# Binding the exposed strand and greasy groove of an ADP-ribosylation factor

The target is an ADP-ribosylation factor, a small GTP-binding protein. The site poses a mixed chemical problem. One strand, around Leu121 to Ala125, offers backbone groups that a partner strand can pair with. Beside it lies a greasy surface built from Ile20, Phe63, Ile89, Leu122 and Phe124. Charged residues surround both: Arg11, Lys15, Lys16, Lys36, Asp129 and Arg149. A binder has to satisfy the strand, cover the grease and cope with the charged rim.

Both the structures and the binding outcomes described here are computed predictions; nothing has been measured.

Target sequence: MGLTFTKLFSRLFAKKEMRILMVGLDAAGKTTILYKLKLGEIVTTIPTIGFNVETVEYKNISFTVWDVGGQDKIRPLWRHYFQNTQGLIFVVDSNDRERVVEARDELHRMLNEDELRDAVLLVFANKQDLPNAMNAAEITDKLGLHSLRQRHWYGS

Starting binder, a minibinder of 81 residues: MKRRVFMVVAESDEDDRLEIILLDDRGEELASFRASSREEFIEKLEEEGVIEDEEVLALLIFFFERVAEYFREARRERRRR

Modelled complex:
Amino acid sequence: MGLTFTKLFSRLFAKKEMRILMVGLDAAGKTTILYKLKLGEIVTTIPTIGFNVETVEYKNISFTVWDVGGQDKIRPLWRHYFQNTQGLIFVVDSNDRERVVEARDELHRMLNEDELRDAVLLVFANKQDLPNAMNAAEITDKLGLHSLRQRHWYGS
Amino acid sequence: MKRRVFMVVAESDEDDRLEIILLDDRGEELASFRASSREEFIEKLEEEGVIEDEEVLALLIFFFERVAEYFREARRERRRR
Repeated sequence: MGLTFTKLFSRLFAKKEMRILMVGLDAAGKTTILYKLKLGEIVTTIPTIGFNVETVEYKNISFTVWDVGGQDKIRPLWRHYFQNTQGLIFVVDSNDRERVVEARDELHRMLNEDELRDAVLLVFANKQDLPNAMNAAEITDKLGLHSLRQRHWYGS
Repeated sequence: MKRRVFMVVAESDEDDRLEIILLDDRGEELASFRASSREEFIEKLEEEGVIEDEEVLALLIFFFERVAEYFREARRERRRR
């Protein structure tokens, strides 16, 4: 039974190039998570002025990581990475109650992008070991996941 | 209808399991459960029966496995202090 997942995953994704994005506010710990998740080897890190992106590869999957929030002028650069994206990991600092609304707004903006309409979303609650950390139910509520809205005017 | 499945993952405050909340893209909760291993996670997904798309299932299982490893390492580091 456990071995069946490995064959299923390989069968479905073995020759398909995939992109998974990992994003969140700048203090959410994304770089540490990227390293500790052992997602793969760093392929190339080429700094773009004003837009810091890291990419690692695991088999046919690329994991691309950057910070959201702040500069509207950088958002057009993000669209390059939305294409062929199968999954979005949104890292949230579960102890930063002051910025959770900002995180919500950024997440909702991304979820309204047409290129991400079919992507699986993982909300990953980092920094759970702190005494006032939000639990899964509270994060779900504070990020507005029960009341998601389409920003586009498509009917269905 | 295209599926956009949301999974929220956090450590449980009661044990070493992870708390999992699955939602659809309209915000309706599809399932809520706890799991500590890939095998338990797969069992819970089969028991709930709310996800039928094999690609989505494979991605959810992949995500869970990597996140579970991350939290196991984090707990080991906390114990060493």

In the starting model, the binder's strand 1 pairs with the target strand through the backbones of Val5, Met7 and Val9. Its helix 2 lies across the greasy surface, with Leu59, Phe62, Phe63, Val67 and Tyr70 facing the target. This design is the first current lead.

## 1. Glu11Pro

Glu11 sits at the end of the binder's strand 1, where its side chain rests against the target's Gln128. The mutation replaces a charged, flexible residue with a rigid one that has no backbone N-H to offer.

The interaction between the target and the Glu11Pro variant is predicted to be essentially unaffected, so the current lead stays as it is. Pro11 still packs against Gln128, and the strand pairing through Val5, Met7 and Val9 remains. The likely reason is that this pairing does not rely on residue 11.

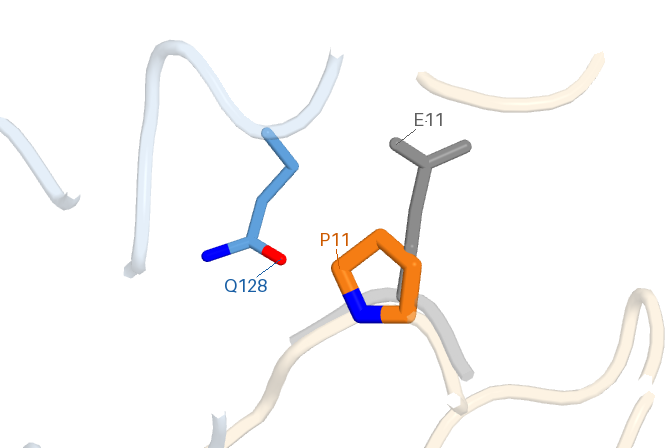
Glu11Pro beside the target's Gln128, with the old side chain in gray, the new one in orange and the target in blue. These views use one predicted model apiece and draw its polar contacts as dashes; the description keeps to bonds found in a majority of the models.

## 2. Lys2Arg + Phe62Arg

Lys2, in the loop before strand 1, has no steady contact with the target. Phe62, on helix 2, packs among the target's Phe9, Tyr58 and Phe63. The first mutation keeps a positive charge; the second puts one in place of an aromatic ring.

Relative to the current lead, Lys2Arg + Phe62Arg is predicted to make the binder a far poorer binder of the target, and neither mutation is kept. Arg2 only grazes Arg117 and Asp118, while Arg62 leaves the aromatic cluster and lies against Phe13 and Ile61. A charged side chain probably suits this greasy surface badly, although the two changes were not tested apart.

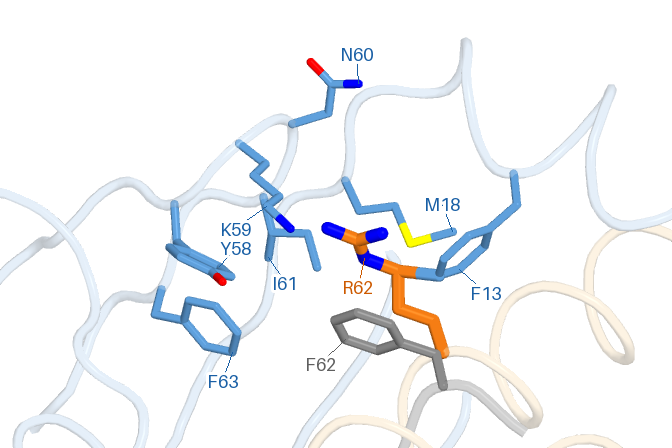
Phe62Arg and the surrounding target residues Phe13, Met18, Tyr58, Lys59, Asn60, Ile61 and Phe63.

## 3. Arg66Leu

Arg66 is one helical turn beyond Phe62 on helix 2. Its long charged side chain makes only light contact with the target's Leu37 and Leu39. The mutation exchanges it for a shorter, purely greasy one.

On this prediction, Arg66Leu would make binding plainly stronger. The variant becomes the current lead, and Leu66 is carried forward. Leu66 packs firmly on Leu37 and Phe63, and its neighbor Phe63 on the binder gains contact with the target's Gly87. The inference is simple: a greasy side chain matches greasy neighbors better than a charged one does.

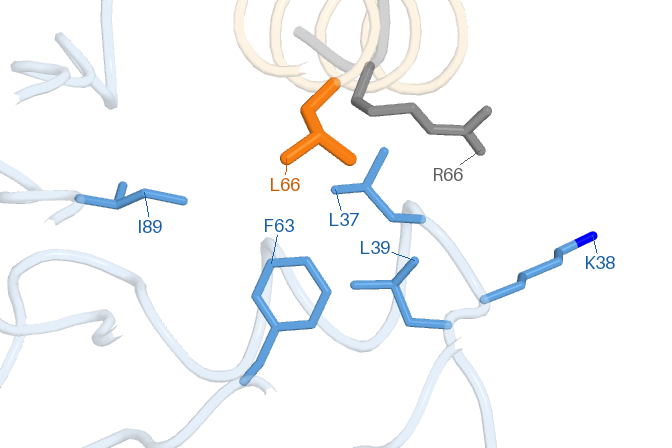
Arg66Leu near the target's Leu37, Lys38, Leu39, Phe63 and Ile89.

## 4. Asp25Gly + Ala74Arg

Asp25, in the loop after strand 2, lightly touches the target's Leu148 and Arg149. Ala74, far along helix 2, reaches nothing steadily. One mutation removes a side chain and its negative charge; the other adds a long positive one.

What Asp25Gly + Ala74Arg does to predicted binding is leave it about where it was, and the current lead is unchanged. Arg74 forms a salt bridge with Asp129 but also lies against Lys36. Having a like charge so close may offset the new attraction, though the paired changes prevent a firm reading.

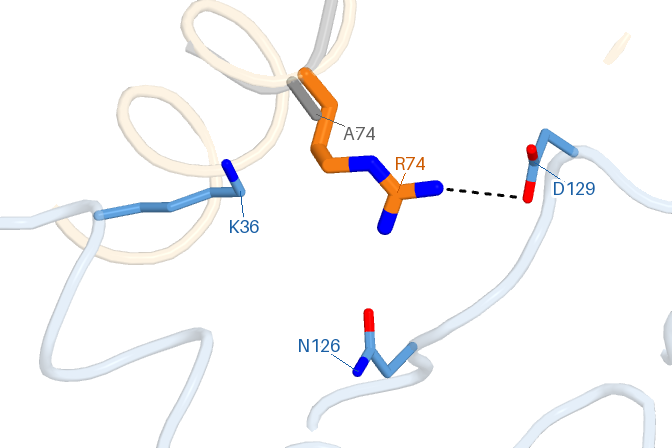
Ala74Arg beside the target's Lys36, Asn126 and Asp129.

## 5. Ala10Val

Ala10 is near the end of strand 1, packed against the target's Ala136. The mutation keeps the side chain greasy but makes it bulkier, in a strand that is already paired with the target.

The interaction between the target and the Ala10Val variant is predicted to suffer, and Ala10 is retained. Val10 touches both Gln128 and Ala136, yet the backbone pairing of Val9 with Ala125 disappears, as does Val8's packing on Ala136. The added bulk probably pushes the strand slightly out of place, costing more than the extra contact returns.

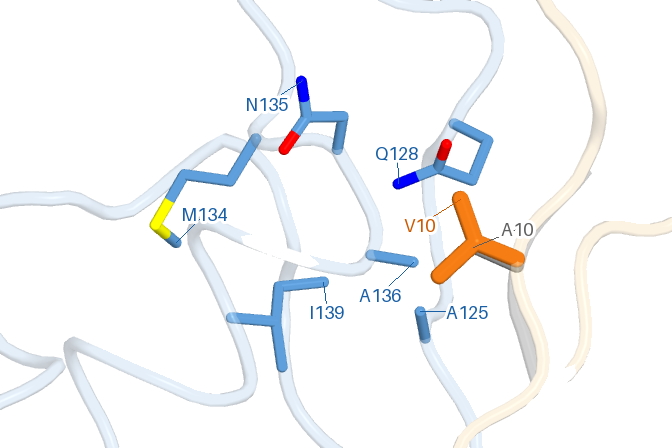
Ala10Val with the target's Ala125, Gln128, Met134, Asn135, Ala136 and Ile139.

## 6. Glu77Trp

Glu77 lies toward the far end of helix 2 and forms a salt bridge with the target's Lys36. The mutation trades that negative charge for a large aromatic ring.

Relative to the current lead, Glu77Trp is predicted to make the binder an equivalent binder of the target, and Glu77 stays. Trp77 finds no steady contact, so the salt bridge is lost without replacement. That single charge pair probably contributes little to the predicted binding.

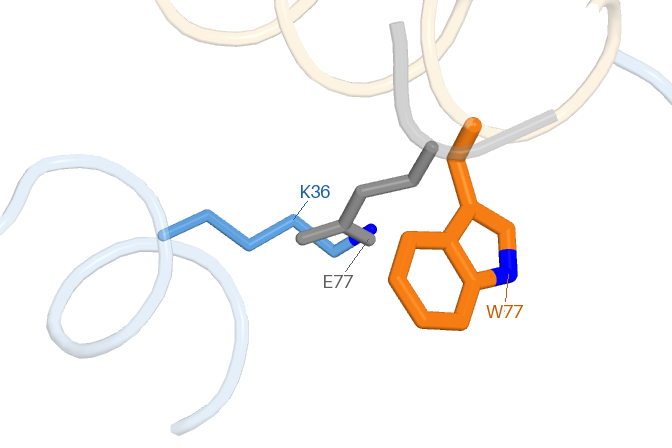
Glu77Trp near the target's Lys36.

## 7. Phe71Gln

Phe71, next to Tyr70 on helix 2, packs on the target's Gln128. The mutation substitutes a polar side chain for the aromatic one.

On this prediction, Phe71Gln would make binding no different, and the current lead keeps Phe71. Gln71 makes only glancing contact with Ala125 and Gln128. Since the outcome holds even as the packing thins, Phe71 probably sits at the margin of the interface rather than in its core.

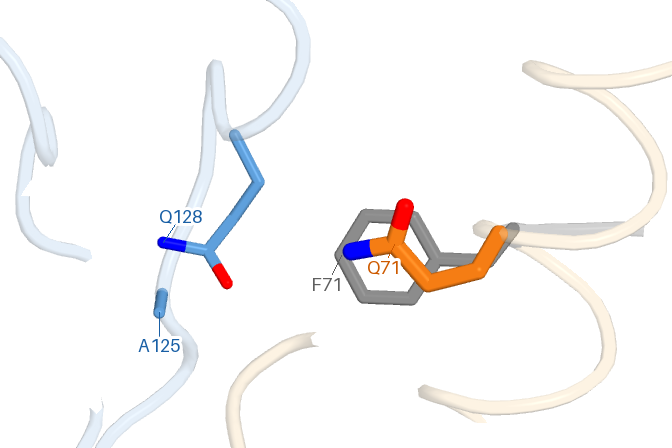
Phe71Gln with the target's Ala125 and Gln128.

## 8. Asp25Asn + Glu55Asp

Asp25 again makes light contact with the target's Leu148 and Arg149. Glu55, early in helix 2, has no steady partner in the current lead. The first mutation removes a negative charge; the second keeps one on a shorter side chain.

What Asp25Asn + Glu55Asp does to predicted binding is leave it roughly as is, and neither mutation is adopted. Asp55 forms salt bridges with Arg11 and Lys15, whereas Asn25 merely brushes Leu148. The new charge pairs may be worth little here, but a small gain could also be hidden by the change at 25.

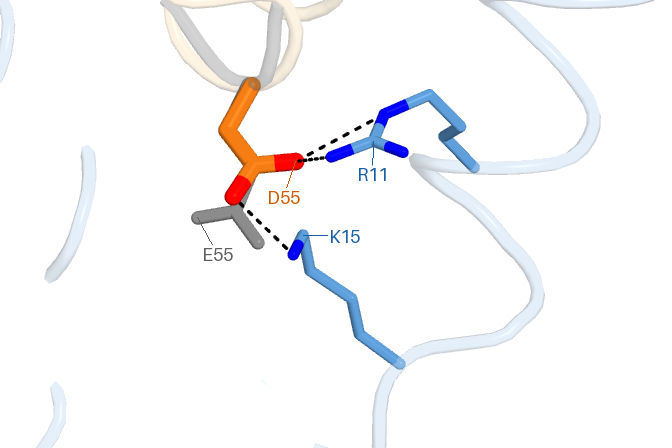
Glu55Asp facing the target's Arg11 and Lys15.

## 9. Leu59Ala + Tyr70Ile

Leu59, on helix 2, packs on the target's Met18, Gln86 and Val120. Tyr70, three turns further on, packs on Ile33, Lys36, Leu37, Phe124 and Asn126, and also hydrogen-bonds to Asn126. Both mutations shorten the side chain, and the second removes a hydroxyl and a ring.

The interaction between the target and the Leu59Ala + Tyr70Ile variant is predicted to suffer badly, so both original residues remain. Ala59 reaches only Val120. Ile70 keeps Ile33 and Phe124 but loses the hydrogen bond and the other contacts. The likely cause is lost packing and polar contact, with no way to divide the blame between the two positions.

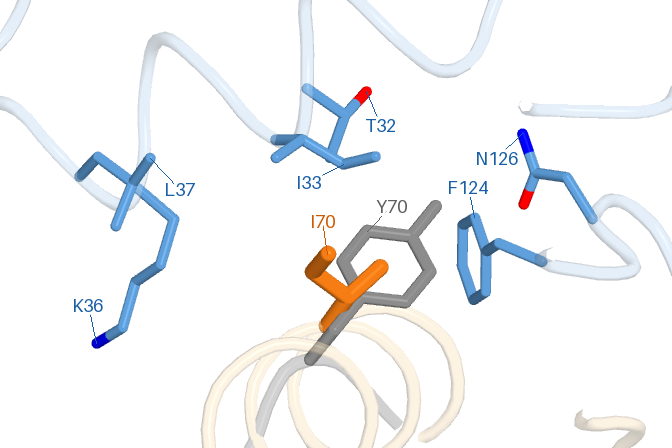
Tyr70Ile among the target's Thr32, Ile33, Lys36, Leu37, Phe124 and Asn126.

## 10. Glu19Tyr + Phe63Trp

Glu19, on strand 2, lightly touches the target's Asn135 and Ala136. Phe63, at the center of helix 2's greasy face, packs on Ile20, Gly87, Ile89, Val120 and Leu122. Both mutations install larger aromatic side chains.

Relative to the current lead, Glu19Tyr + Phe63Trp is predicted to make the binder a far poorer binder of the target, and neither change is carried forward. Tyr19 now packs on Ala136, while Trp63 keeps every previous contact and adds Leu121. The contacts at these two positions therefore do not explain the loss. Excess size is a plausible cause, but the pair leaves open which residue is responsible.

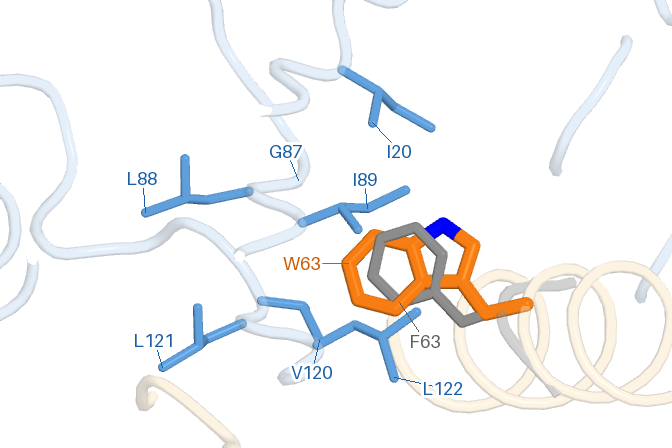
Phe63Trp with the target's Ile20, Gly87, Leu88, Ile89, Val120, Leu121 and Leu122.

## 11. Phe6Met + Ala58Glu

Phe6, on strand 1, packs on the target's Leu111, Leu121 and Leu148. Ala58, on helix 2, lies against Leu8 and Leu12. One mutation swaps a rigid ring for a flexible greasy chain; the other introduces a negative charge.

On this prediction, Phe6Met + Ala58Glu would make binding plainly stronger. Both mutations join Leu66 in the new current lead. Met6 keeps Leu121 and Leu148 but releases Leu111, and Glu58 keeps only Leu8. With fewer contacts at both positions, the model offers no clear explanation for the gain, and the credit cannot be assigned to either mutation.

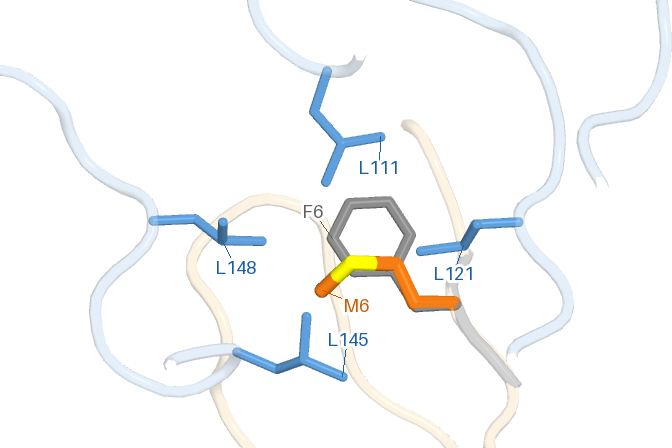
Phe6Met near the target's Leu111, Leu121, Leu145 and Leu148.

## 12. Glu54Pro

Glu54, early in helix 2, packs on the target's Arg11 and forms a salt bridge with it. The mutation removes the charge and inserts a rigid residue.

What Glu54Pro does to predicted binding is leave it much as it was, and Glu54 stays in the current lead. Pro54 makes only slight contact with Leu12, and the salt bridge is gone. As with Glu77, this charge pair at the rim probably adds little.

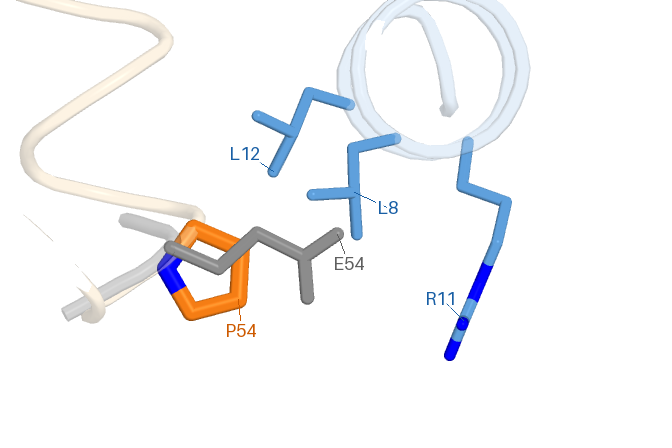
Glu54Pro with the target's Leu8, Arg11 and Leu12.

## 13. Leu23Arg + Phe62Tyr

Leu23, on strand 2, packs on the target's Thr140 and Leu145. Phe62 now packs on Ile20, Ile61 and Phe63. The first mutation replaces a greasy side chain with a charged one; the second adds only a hydroxyl to the ring.

The interaction between the target and the Leu23Arg + Phe62Tyr variant is predicted to suffer heavily, and the current lead keeps Leu23 and Phe62. Arg23 gains a hydrogen bond to His146 but loses Leu145, while Gly27's backbone hydrogen bond to His146 vanishes. Tyr62 retains all three of its neighbors. Added polarity on greasy surfaces may be the problem, but the separate contributions are unknown.

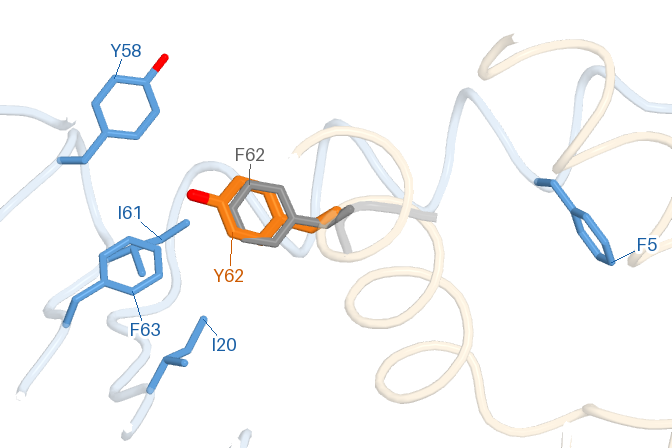
Phe62Tyr among the target's Phe5, Ile20, Tyr58, Ile61 and Phe63.

## 14. Leu57Phe

Leu57 is on helix 2 but has no steady contact with the target. The mutation enlarges it into an aromatic residue.

Relative to the current lead, Leu57Phe is predicted to make the binder an equivalent binder of the target, and Leu57 remains. Phe57 has no steady target contact either. The likely reason is that this position simply lies outside the interface.

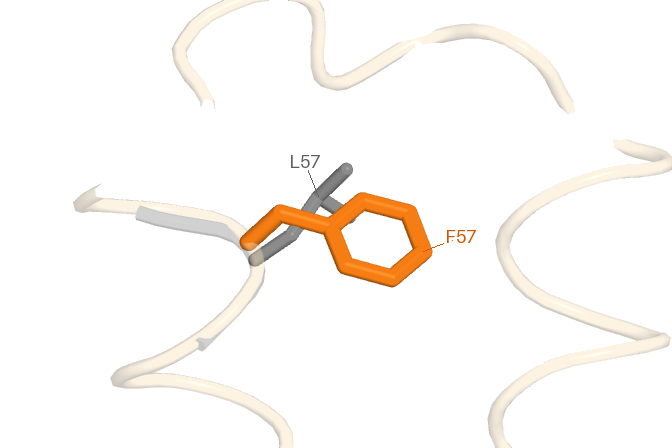
Leu57Phe on helix 2, with no target residue near enough to be drawn.

## 15. Glu11Asn

Glu11 returns, this time in a context where its backbone hydrogen-bonds to the target's Gln128 and its side chain packs there too. The mutation removes the charge but leaves a polar side chain.

On this prediction, Glu11Asn would make binding no different, and Glu11 is kept. Asn11 preserves both the backbone hydrogen bond and the packing. Together with the earlier proline result, this suggests that the negative charge at position 11 matters little.

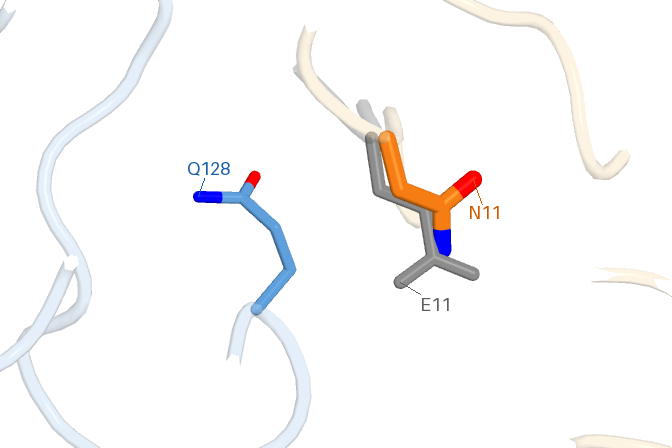
Glu11Asn beside the target's Gln128.

## 16. Arg26Asp

Arg26, in the loop after strand 2, packs on the target's Arg149. The mutation reverses its charge.

What Arg26Asp does to predicted binding is leave it as is, so Arg26 stays. Asp26 still packs on Arg149, pairs with it backbone to backbone, and hydrogen-bonds to His152. Even with these additions and an opposite charge facing Arg149, the prediction does not move, which suggests that this loop has little influence.

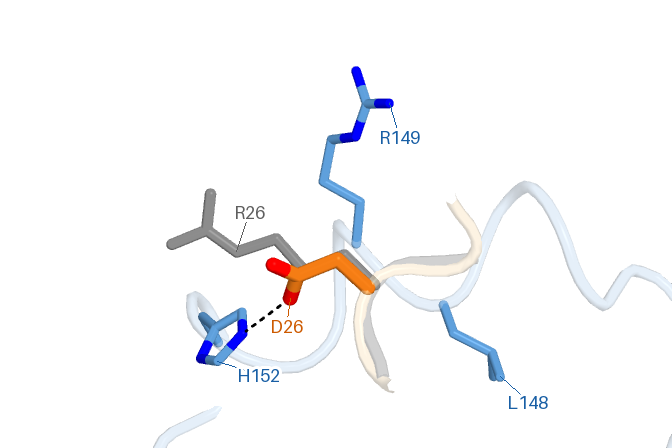
Arg26Asp with the target's Leu148, Arg149 and His152.

## The final design

The best design overall carries Phe6Met, Ala58Glu and Arg66Leu. It is predicted to bind far better than the starting binder, and its modelled interface is a confident one.

Final binder sequence: MKRRVMMVVAESDEDDRLEIILLDDRGEELASFRASSREEFIEKLEEEGVIEDEEVLELLIFFFELVAEYFREARRERRRR

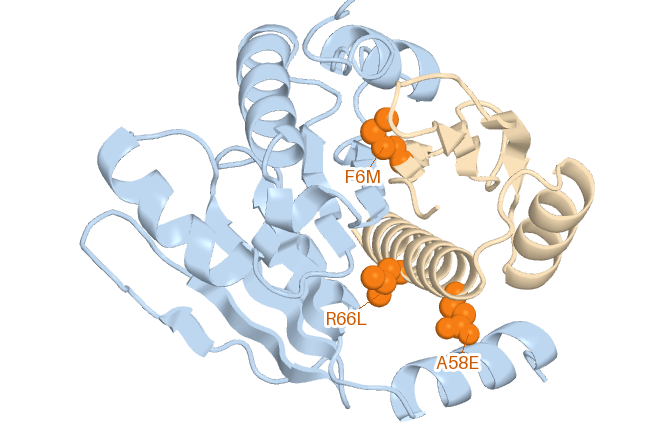
The whole final complex, target in pale blue and binder in pale orange, with the side chains that differ from the start shown as orange spheres.

## What this target wants from a binder

The predictions favor a strand that pairs cleanly with Leu121, Val123 and Ala125, through the backbones of binder residues 5, 7 and 9. Position 10 should stay small, since valine there weakens the predicted binding and disturbs the pairing. Position 6 accepts methionine, at least alongside Glu58.

On helix 2, the predictions favor a greasy side chain at 66, the clearest single lesson because that mutation was tested alone. They also favor keeping phenylalanine at 62 and 63, leucine at 59 and tyrosine at 70. Every variant that alters these four falls far behind, but always with a second mutation present, so each position's own share remains uncertain. The same doubt applies to keeping leucine at 23.

The rim is more forgiving. Changes at 11, 54, 71 and 77 leave predicted binding about level, as does the charge reversal at 26, so new charge pairs there look like a poor place to seek large gains. What the predictions advise against is charge on the greasy face, extra bulk beside the paired strand, and trimming the large side chains that cover the groove.